Student: How can a nanobody grip a helical surface that mixes oily side chains with acidic ones? The target is a response regulatory domain-containing protein: MSPTLPGNTGLPCRLILVVEDEPTIREFLCEILEDEGFATQGVPTADEALVFIDRHPEQVRLLLTDITMPGTLNGAGLANRVRERWPAMPVLVMSGYETPQSSGIRYPVSFIRKPWTIGQILDSVGDALKPEGGRLQ

The starting nanobody is: QVQLQESGGGLVQPGGSLRLSCAASGDVSGIHMMGWYRQSPGKQRELVATISRGGKTNHVYSVKGRFTISRENAKNAWYLQMNSLKPEDTGVYYCHALRDATQLSWGQGTQVTVSS

Co-folded model of the target and the binder:
């Protein structure tokens, strides 16, 4: 995967950053998104996701993250920090049965309840990438 | 439910080869990803290789070039061909399947020991 060179003219697709601690699910998510033409990068933790975004903020068009992950920072904390530092970056959160509010998310985010289907993921990603004002329930 | 059964583990000398097999039974129609994890002594279980329903494979760096995952859809089975085995490859190998996008199933594990 080779997104746009930093600060250069080319315009390769920006990627969806997929944050999921289970490797098989992470690979599956990346595969279904890539089959739809999206570029992806998977990471196993919120901490690694923050490092990636901090280094390549222009390369990330969407953060797709699970809420429950091991480590110091979970997906809710990740979502908050991303929305605070990069307010233009869309965030889509995958949640078992928690609402965004019960997880400590303080900003509007898109979310998907688990268990999800391939169709639900693709629809939600498409909705999350819409320009402002296109979001509806 | 999906039931998974591994076979093919054993004791082998460094540089040797083993072929692991996993057979799936039960409700196999929803399986989207198949693969192998391993658990080395004193470590957590880690991914080794995956293969998708469409045949796309992925191997972790430490086994790339030495291990090859493959599948046989007619038998609902997948395999891990392990060549050039090293003592670091010693561990319990688990086959796994991802069903309906979010549900992982695991086999019981098969021991692979690489030792002189």
């Amino acid at each position: 995967m080779s997104p746009t060179l930093p600060g250069n003219t080319g315009l390769p697709c920006r990627l969806i950053l997929v944050v999921e601690d289970e490797p098989t699910i992470r690979e599956f998510l990346c595969e279904i998104l890539e089959d739809e033409g999206f570029a992806t990068q998977g990471v196993p933790t919120a901490d690694e996701a923050l490092v990636f975004i901090d280094r390549h903020p222009e390369q990330v068009r969407l953060l797709l993250t699970d809420i429950t992950m091991p480590g110091t920072l979970n997906g809710a904390g990740l979502a908050n920090r991303v929305r605070e530092r990069w307010p233009a970056m869309p965030v889509l959160v995958m949640s078992g049965y928690e609402t965004p509010q019960s997880s400590g998310i303080r900003y509007p985010v898109s979310f998907i309840r688990k268990p999800w289907t391939i169709g639900q993921i693709l629809d939600s990603v498409g909705d999350a990438l819409k320009p402002e004002g296109g979001r509806l329930q | 439910q999906v039931q998974l059964q591994e076979s093919g583990g054993g004791l082998v000398q460094p540089g040797g080869s083993l072929r692991l097999s996993c057979a799936a039974s039960g409700d196999v129609s929803g399986i989207h990803m198949m693969g192998w994890y391993r658990q080395s002594p004193g470590k957590q279980r880690e991914l080794v290789a995956t293969i998708s329903r469409g045949g796309k494979t992925n191997h972790v760096y430490s086994v790339k070039g030495r291990f090859t995952i493959s599948r046989e859809n007619a038998k609902n089975a997948w395999y891990l061909q392990m060549n050039s085995l090293k003592p670091e490859d010693t561990g319990v190998y688990y086959c796994h399947a991802l069903r309906d996008a979010t549900q992982l199933s695991w086999g019981q594990g098969t021991q692979v020991t690489v030792s002189s």

Tutor: It must cover the oily groups while giving nearby acids polar partners. All structures and binding outcomes here come from computation, not measurement. Numbering is sequential along each chain. Changed residues are the binder's, and the partners they touch are the target's.

Student: In CDR2, Ser52 hydrogen-bonds to Glu31 and Lys56 salt-bridges Glu34; in CDR3, Leu104 rests on Glu22 and Thr24. Do Ser52→Pro, Lys56→Ser and Leu104→Ile bring a gain or a loss?

Tutor: A predicted loss, with no reliable pose. Removing two partners for the target's acids may be responsible.

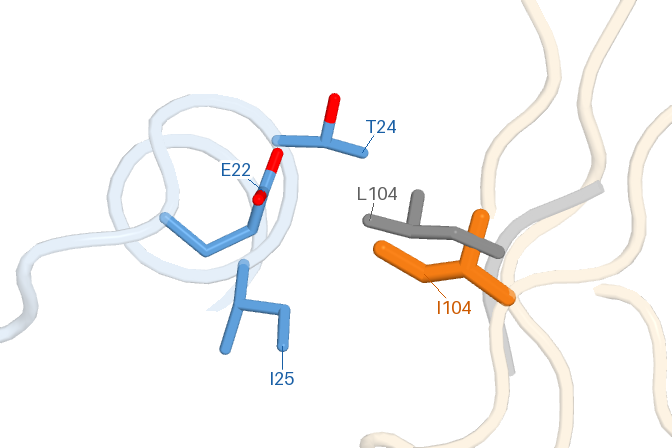
Leu104→Ile near target Glu22, Thr24 and Ile25, with old side chains gray, new ones orange and target residues blue. Only one of the repeated predictions is pictured each time, with dashes for its possible hydrogen bonds; the text follows the consensus of the predictions, so the two can differ.

Student: CDR3's Leu98 lies against Thr24, Ile25 and Phe28. Is Ser52→Pro with Leu98→Asn and Leu104→Ser an upgrade?

Tutor: No, a steep predicted downgrade, and the pose is uncertain. Small polar groups probably cover that patch poorly.

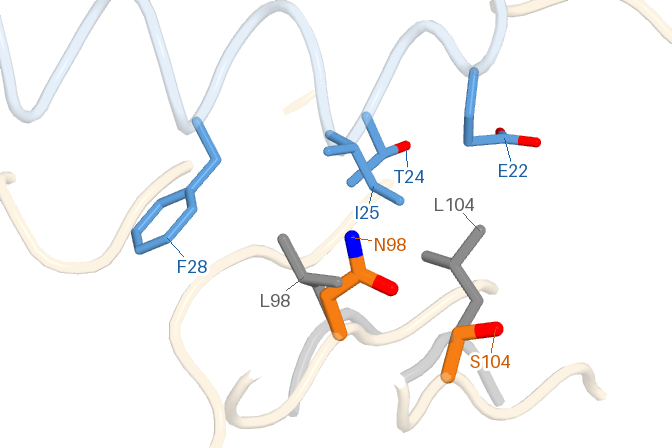
Leu98→Asn and Leu104→Ser, overlaid on the earlier pose, near target Thr24, Ile25 and Phe28.

Student: CDR2's Thr50 grazes Thr24. Is binding lost with Thr50→Ser and Ser52→Arg?

Tutor: Yes, predicted binding declines sharply, without a dependable pose. Arginine complements acids, but may be too long for serine's spot.

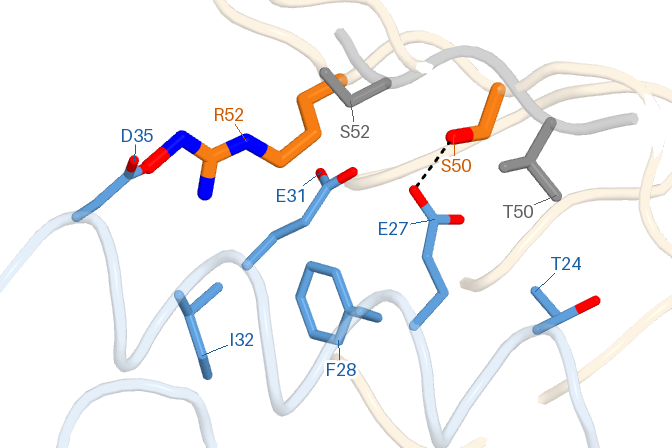
Ser52→Arg and Thr50→Ser near target Thr24, Glu27 and Glu31.

Student: CDR1's His32 touches Phe28 and Ile118, and CDR3's Asp100 brushes Trp116. Do His32→Tyr, Lys56→Arg and Asp100→Glu weaken the hold?

Tutor: No, the modelled hold becomes firmer, making this the current lead. Tyr32 adds target Ile32, Arg56 keeps the Glu34 bridge while leaning on Glu31, and Glu100 skims Trp116 and Thr117. Longer reach may help, though no change is isolated.

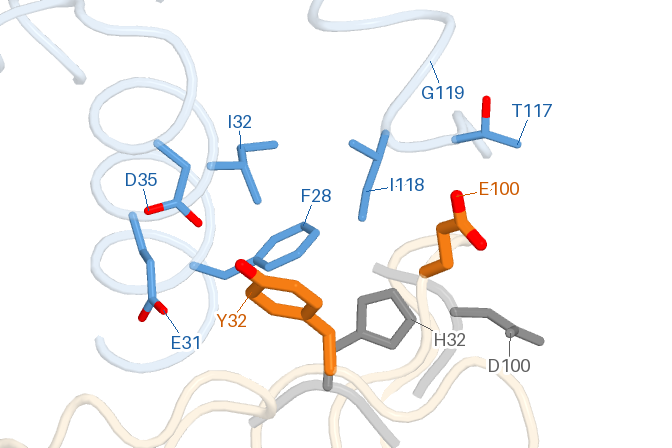
His32→Tyr and Asp100→Glu near target Phe28, Ile32, Thr117 and Ile118.

Student: CDR2's Arg53 has no steady partner, while CDR3's His96 packs against and hydrogen-bonds to Thr24. Which way do Arg53→Val, Arg56→Met and His96→Asn push binding?

Tutor: Downward, in the prediction. Asn96 keeps only the hydrogen bond, and Val53 finds no partner. Met56 touches Glu31 but cannot bridge Glu34, a likely cost despite a new backbone bond from binder Ala101 to Trp116.

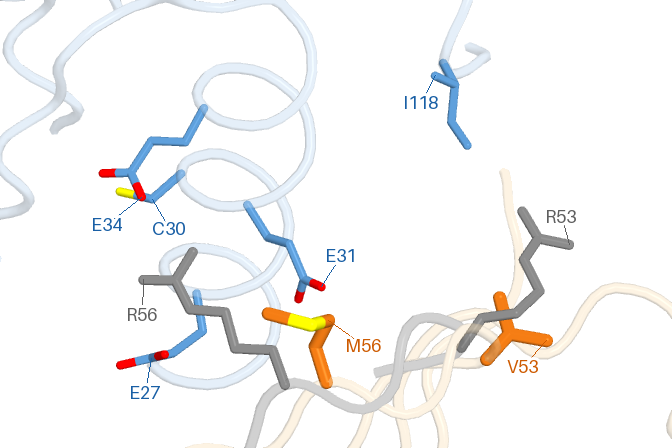
Arg56→Met and Arg53→Val near target Glu27, Glu31 and Glu34.

Student: In CDR2, Gly54 lacks steady contacts and Asn58 touches Glu27. Gain or loss for Gly54→Tyr, Arg56→Lys and Asn58→Tyr?

Tutor: A computed loss. Tyr54 only grazes Glu31 and Asp35, while Lys56 and Tyr58 keep the old partners, so the contacts don't explain it.

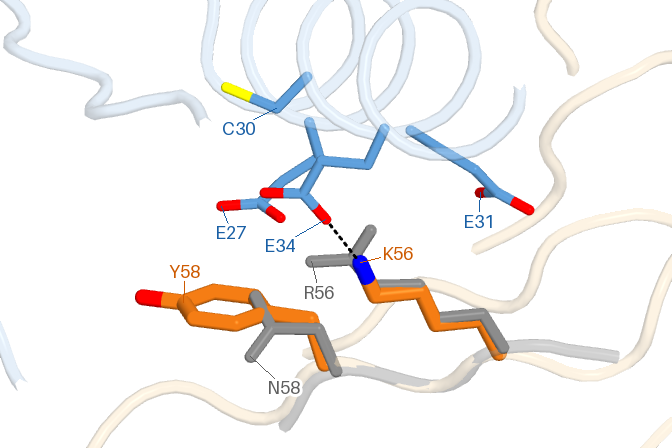
Arg56→Lys and Asn58→Tyr near target Glu27, Glu31 and Glu34.

Student: CDR1's Met33 covers Thr24 and Phe28, and CDR3's Ala101 skims Pro115 and Trp116. Is Met33→Leu with Ala101→Ile an upgrade?

Tutor: No, a large predicted downgrade, with no trustworthy pose. Branched side chains might fit awkwardly in this combination, but neither can be blamed alone.

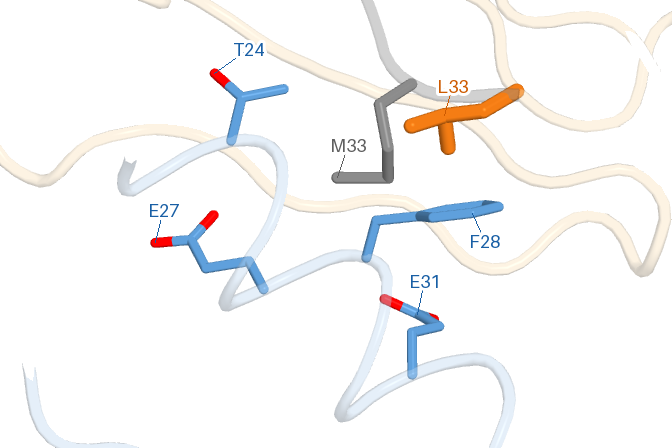
Met33→Leu near target Thr24, Glu27 and Phe28.

Student: Is binding lost with Gly54→Arg, Asn58→Tyr and Leu98→Met, the last at the Phe28 patch?

Tutor: No, predicted binding is roughly preserved, and the current lead stays. Arg54 engages Glu31, both it and binder Arg53 bridge Asp35, and Tyr58 shifts to Pro23. Losses perhaps offset this: Met98 leaves Ile25, Met33 leaves Thr24, Arg56 leaves Glu31, and His96 loses its hydrogen bond.

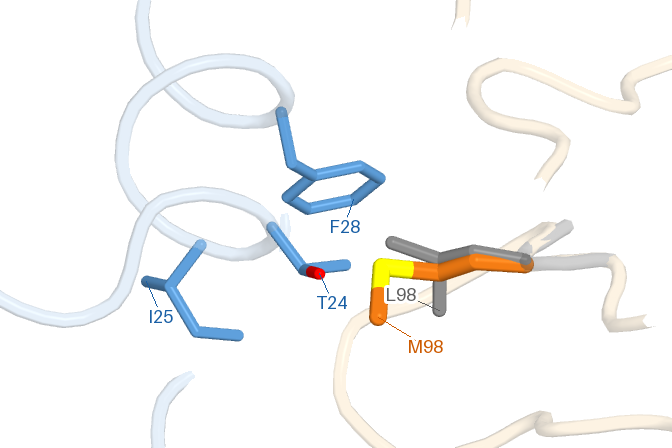
Leu98→Met near target Thr24, Ile25 and Phe28, with the old binder overlaid on the new pose.

Student: Does Ser52→Thr, at the Glu31 hydrogen bond, together with Leu98→Met weaken the hold?

Tutor: Yes, the modelled hold is greatly reduced. Both changes are conservative, and without a credible pose the cause is unclear.

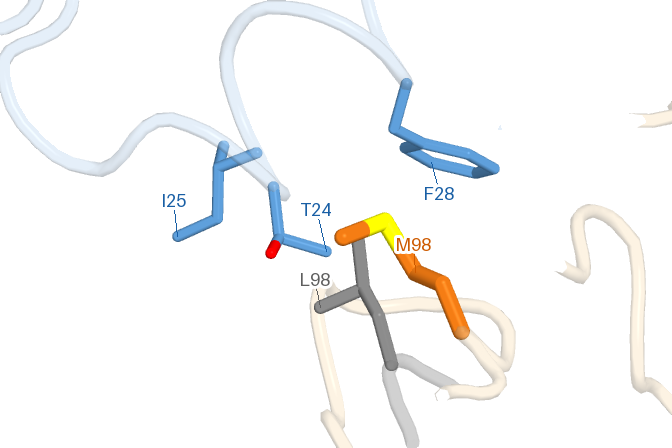
Leu98→Met near target Thr24, Ile25 and Phe28.

Student: Which way do Gly54→Arg, Leu98→Met and Ala101→Ile push binding?

Tutor: Downward, by prediction. Arg54 bridges Asp35 and Ile101 reaches Ile25 and Trp116, but Met98 leaves Thr24 and binder Thr102 leaves Trp116. Added bulk may unsettle CDR3.

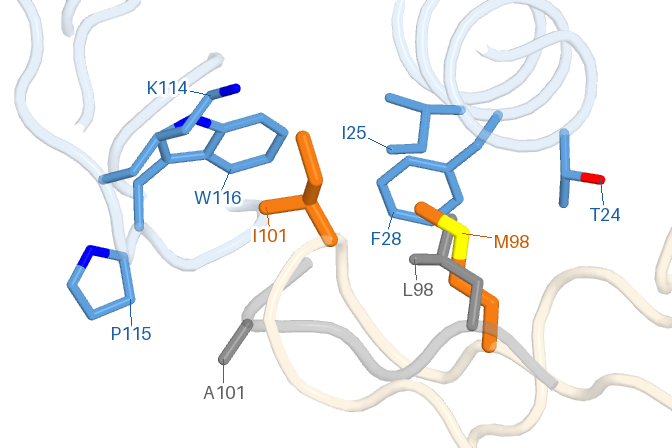
Leu98→Met and Ala101→Ile near target Ile25, Phe28 and Trp116.

Student: Tyr32 covers target Phe28, Ile32 and Ile118. Gain or loss for Tyr32→Phe, Asn58→Gln and Leu98→Ala?

Tutor: A heavy predicted loss, with an unresolved pose. Alanine may leave a gap beside Phe28, though the other changes could contribute.

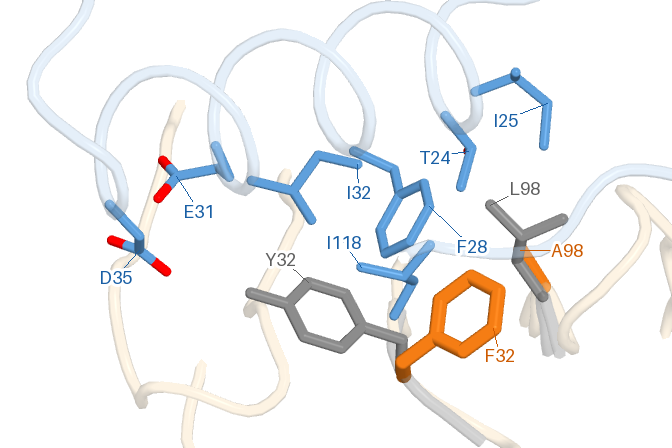
Tyr32→Phe and Leu98→Ala near target Ile25, Phe28 and Ile118.

Student: Met33 and Leu98 share Thr24 and Phe28. Are Met33→Trp, Leu98→Glu and Glu100→Gln an upgrade?

Tutor: No, a severe computed downgrade, lacking a reliable pose. Tryptophan could crowd the helix, and glutamate would bring negative charge to an oily patch among acids.

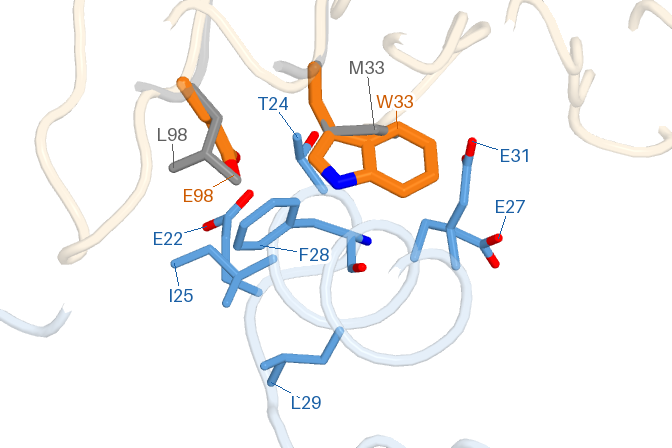
Leu98→Glu and Met33→Trp, overlaid on the earlier pose, near target Thr24, Glu27 and Phe28.

Student: Glu100 only brushes Trp116 and Thr117. Is binding lost with Arg53→Met, Leu98→Tyr and Glu100→Met?

Tutor: Yes, expected binding falls steeply, and no convincing pose emerges. A rigid ring may not fit leucine's space, although two charges also disappear.

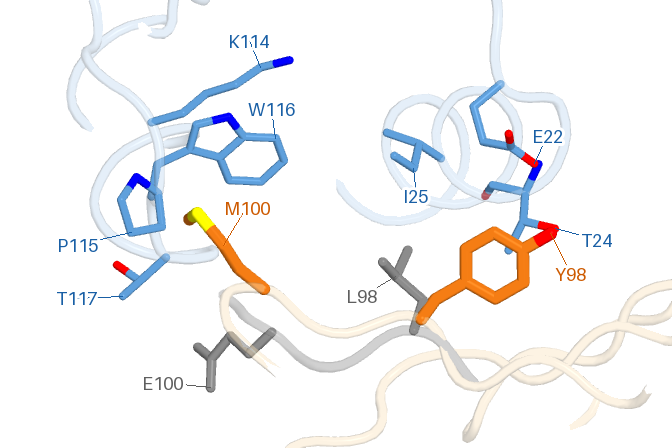
Leu98→Tyr and Glu100→Met, overlaid on the earlier pose, near target Ile25, Trp116 and Thr117.

Student: Do Met33→Leu, Asn58→Tyr and Leu98→Met, along the helix bearing Glu27 and Phe28, weaken the hold?

Tutor: No, the predicted hold becomes much firmer, and this becomes the current lead. Leu33 adds Glu27, Tyr58 spans Pro23 and Glu27, and Met98 keeps just Phe28. Binder Tyr32 reaches Asp35, and Ser52 and Arg53 press on Glu31 as Arg56 leaves it. Hydrogen bonds from binder Tyr37 to Glu22 and His96 to Thr24 vanish. Each change has appeared in losing designs, suggesting that their combined fit matters.

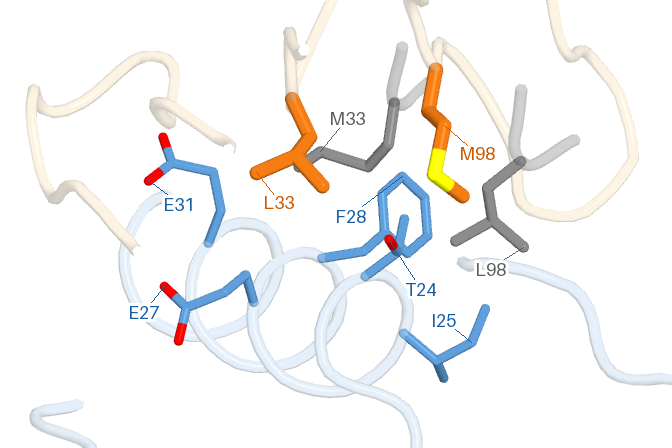
Met33→Leu and Leu98→Met near target Thr24, Glu27 and Phe28.

Student: Arg53 now touches Glu31 and bridges Asp35, while Gly54's backbone hydrogen-bonds to Glu31. Which way do Arg53→Val and Gly54→Asn push binding?

Tutor: Far downward in the model, with the pose in doubt. Valine cannot form that bridge, and replacing glycine may strain the loop.

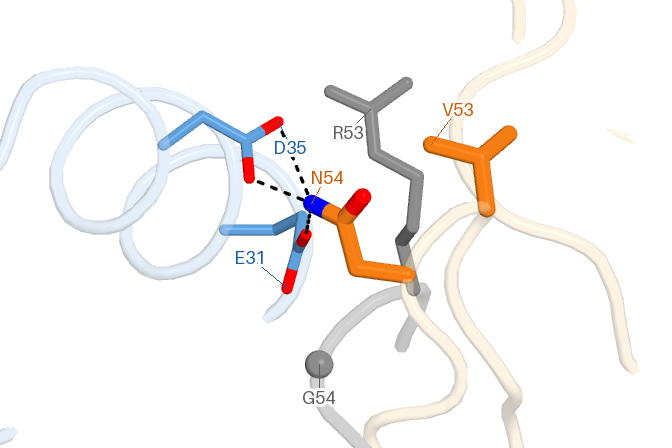
Gly54→Asn and Arg53→Val near target Glu31 and Asp35.

Student: Tyr32 now meets target Phe28, Glu31, Ile32, Asp35 and Ile118, and Ser52 still bonds to Glu31. Gain or loss for Tyr32→Lys and Ser52→Thr?

Tutor: A predicted gain, giving a new current lead. Lys32 keeps Phe28 and Ile118 and salt-bridges Asp35. Thr52 retains the hydrogen bond and adds Glu27, while Arg56 replaces Arg53 against Glu31. Lysine's oily stem and charged tip plausibly suit this boundary, though the two changes share the credit. Threonine's earlier showing suggests it depends on its neighbours.

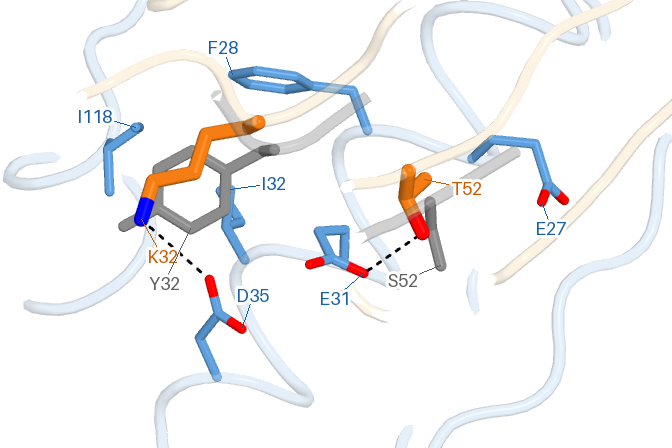
Tyr32→Lys and Ser52→Thr near target Phe28, Glu31, Asp35 and Ile118.

Student: Arg56 now bridges Glu27 and Glu34 and touches Cys30 and Glu31; CDR3's Arg99 grazes Phe28 and Ile118. Is Arg56→Tyr with Arg99→Gln an upgrade?

Tutor: No, a major predicted downgrade, without a dependable pose. Losing both salt bridges is the likeliest reason.

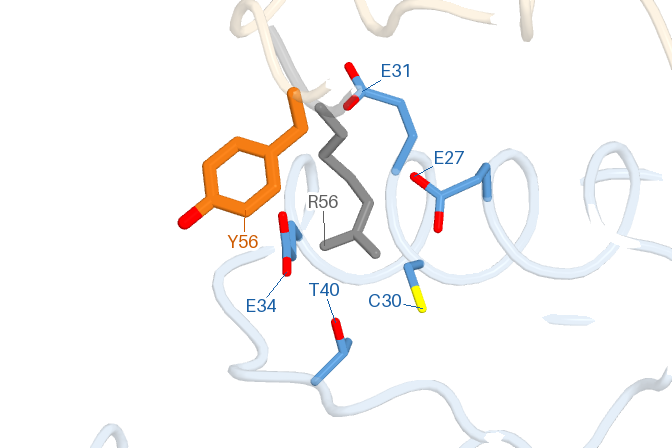
Arg56→Tyr, overlaid on the earlier pose, near target Glu27, Cys30, Glu31 and Glu34.

Student: Which design is best overall?

Tutor: The one carrying Lys32, Leu33, Thr52, Arg56, Tyr58, Met98 and Glu100, with a confidently modelled interface and far better predicted binding than the start: QVQLQESGGGLVQPGGSLRLSCAASGDVSGIKLMGWYRQSPGKQRELVATITRGGRTYHVYSVKGRFTISRENAKNAWYLQMNSLKPEDTGVYYCHAMREATQLSWGQGTQVTVSS

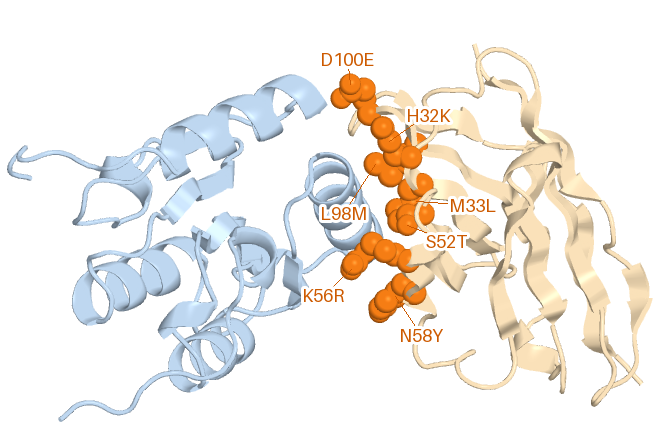
The final complex, with the target pale blue, the binder pale orange and side chains differing from the start as orange spheres.

Student: So what does this target want?

Tutor: The predictions favor medium-sized nonpolar side chains at binder positions 33 and 98 around target Phe28, and positive charges at 32 and 56 facing Asp35, Glu27 and Glu34. For Glu31, they favor a small hydroxyl-bearing residue at 52 and glycine's backbone at 54. Binder Tyr58 and framework Leu47 cover Pro23, framework Tyr37 bonds to Thr24, Ala101 meets Trp116, and Glu100 bonds to Ile118's backbone.

They disfavor designs that remove the charge at 53 or 56, put proline or arginine at 52, enlarge 101 to isoleucine, or make 98 tiny, polar or aromatic. Because changes always come in groups, these preferences are inferences about combinations.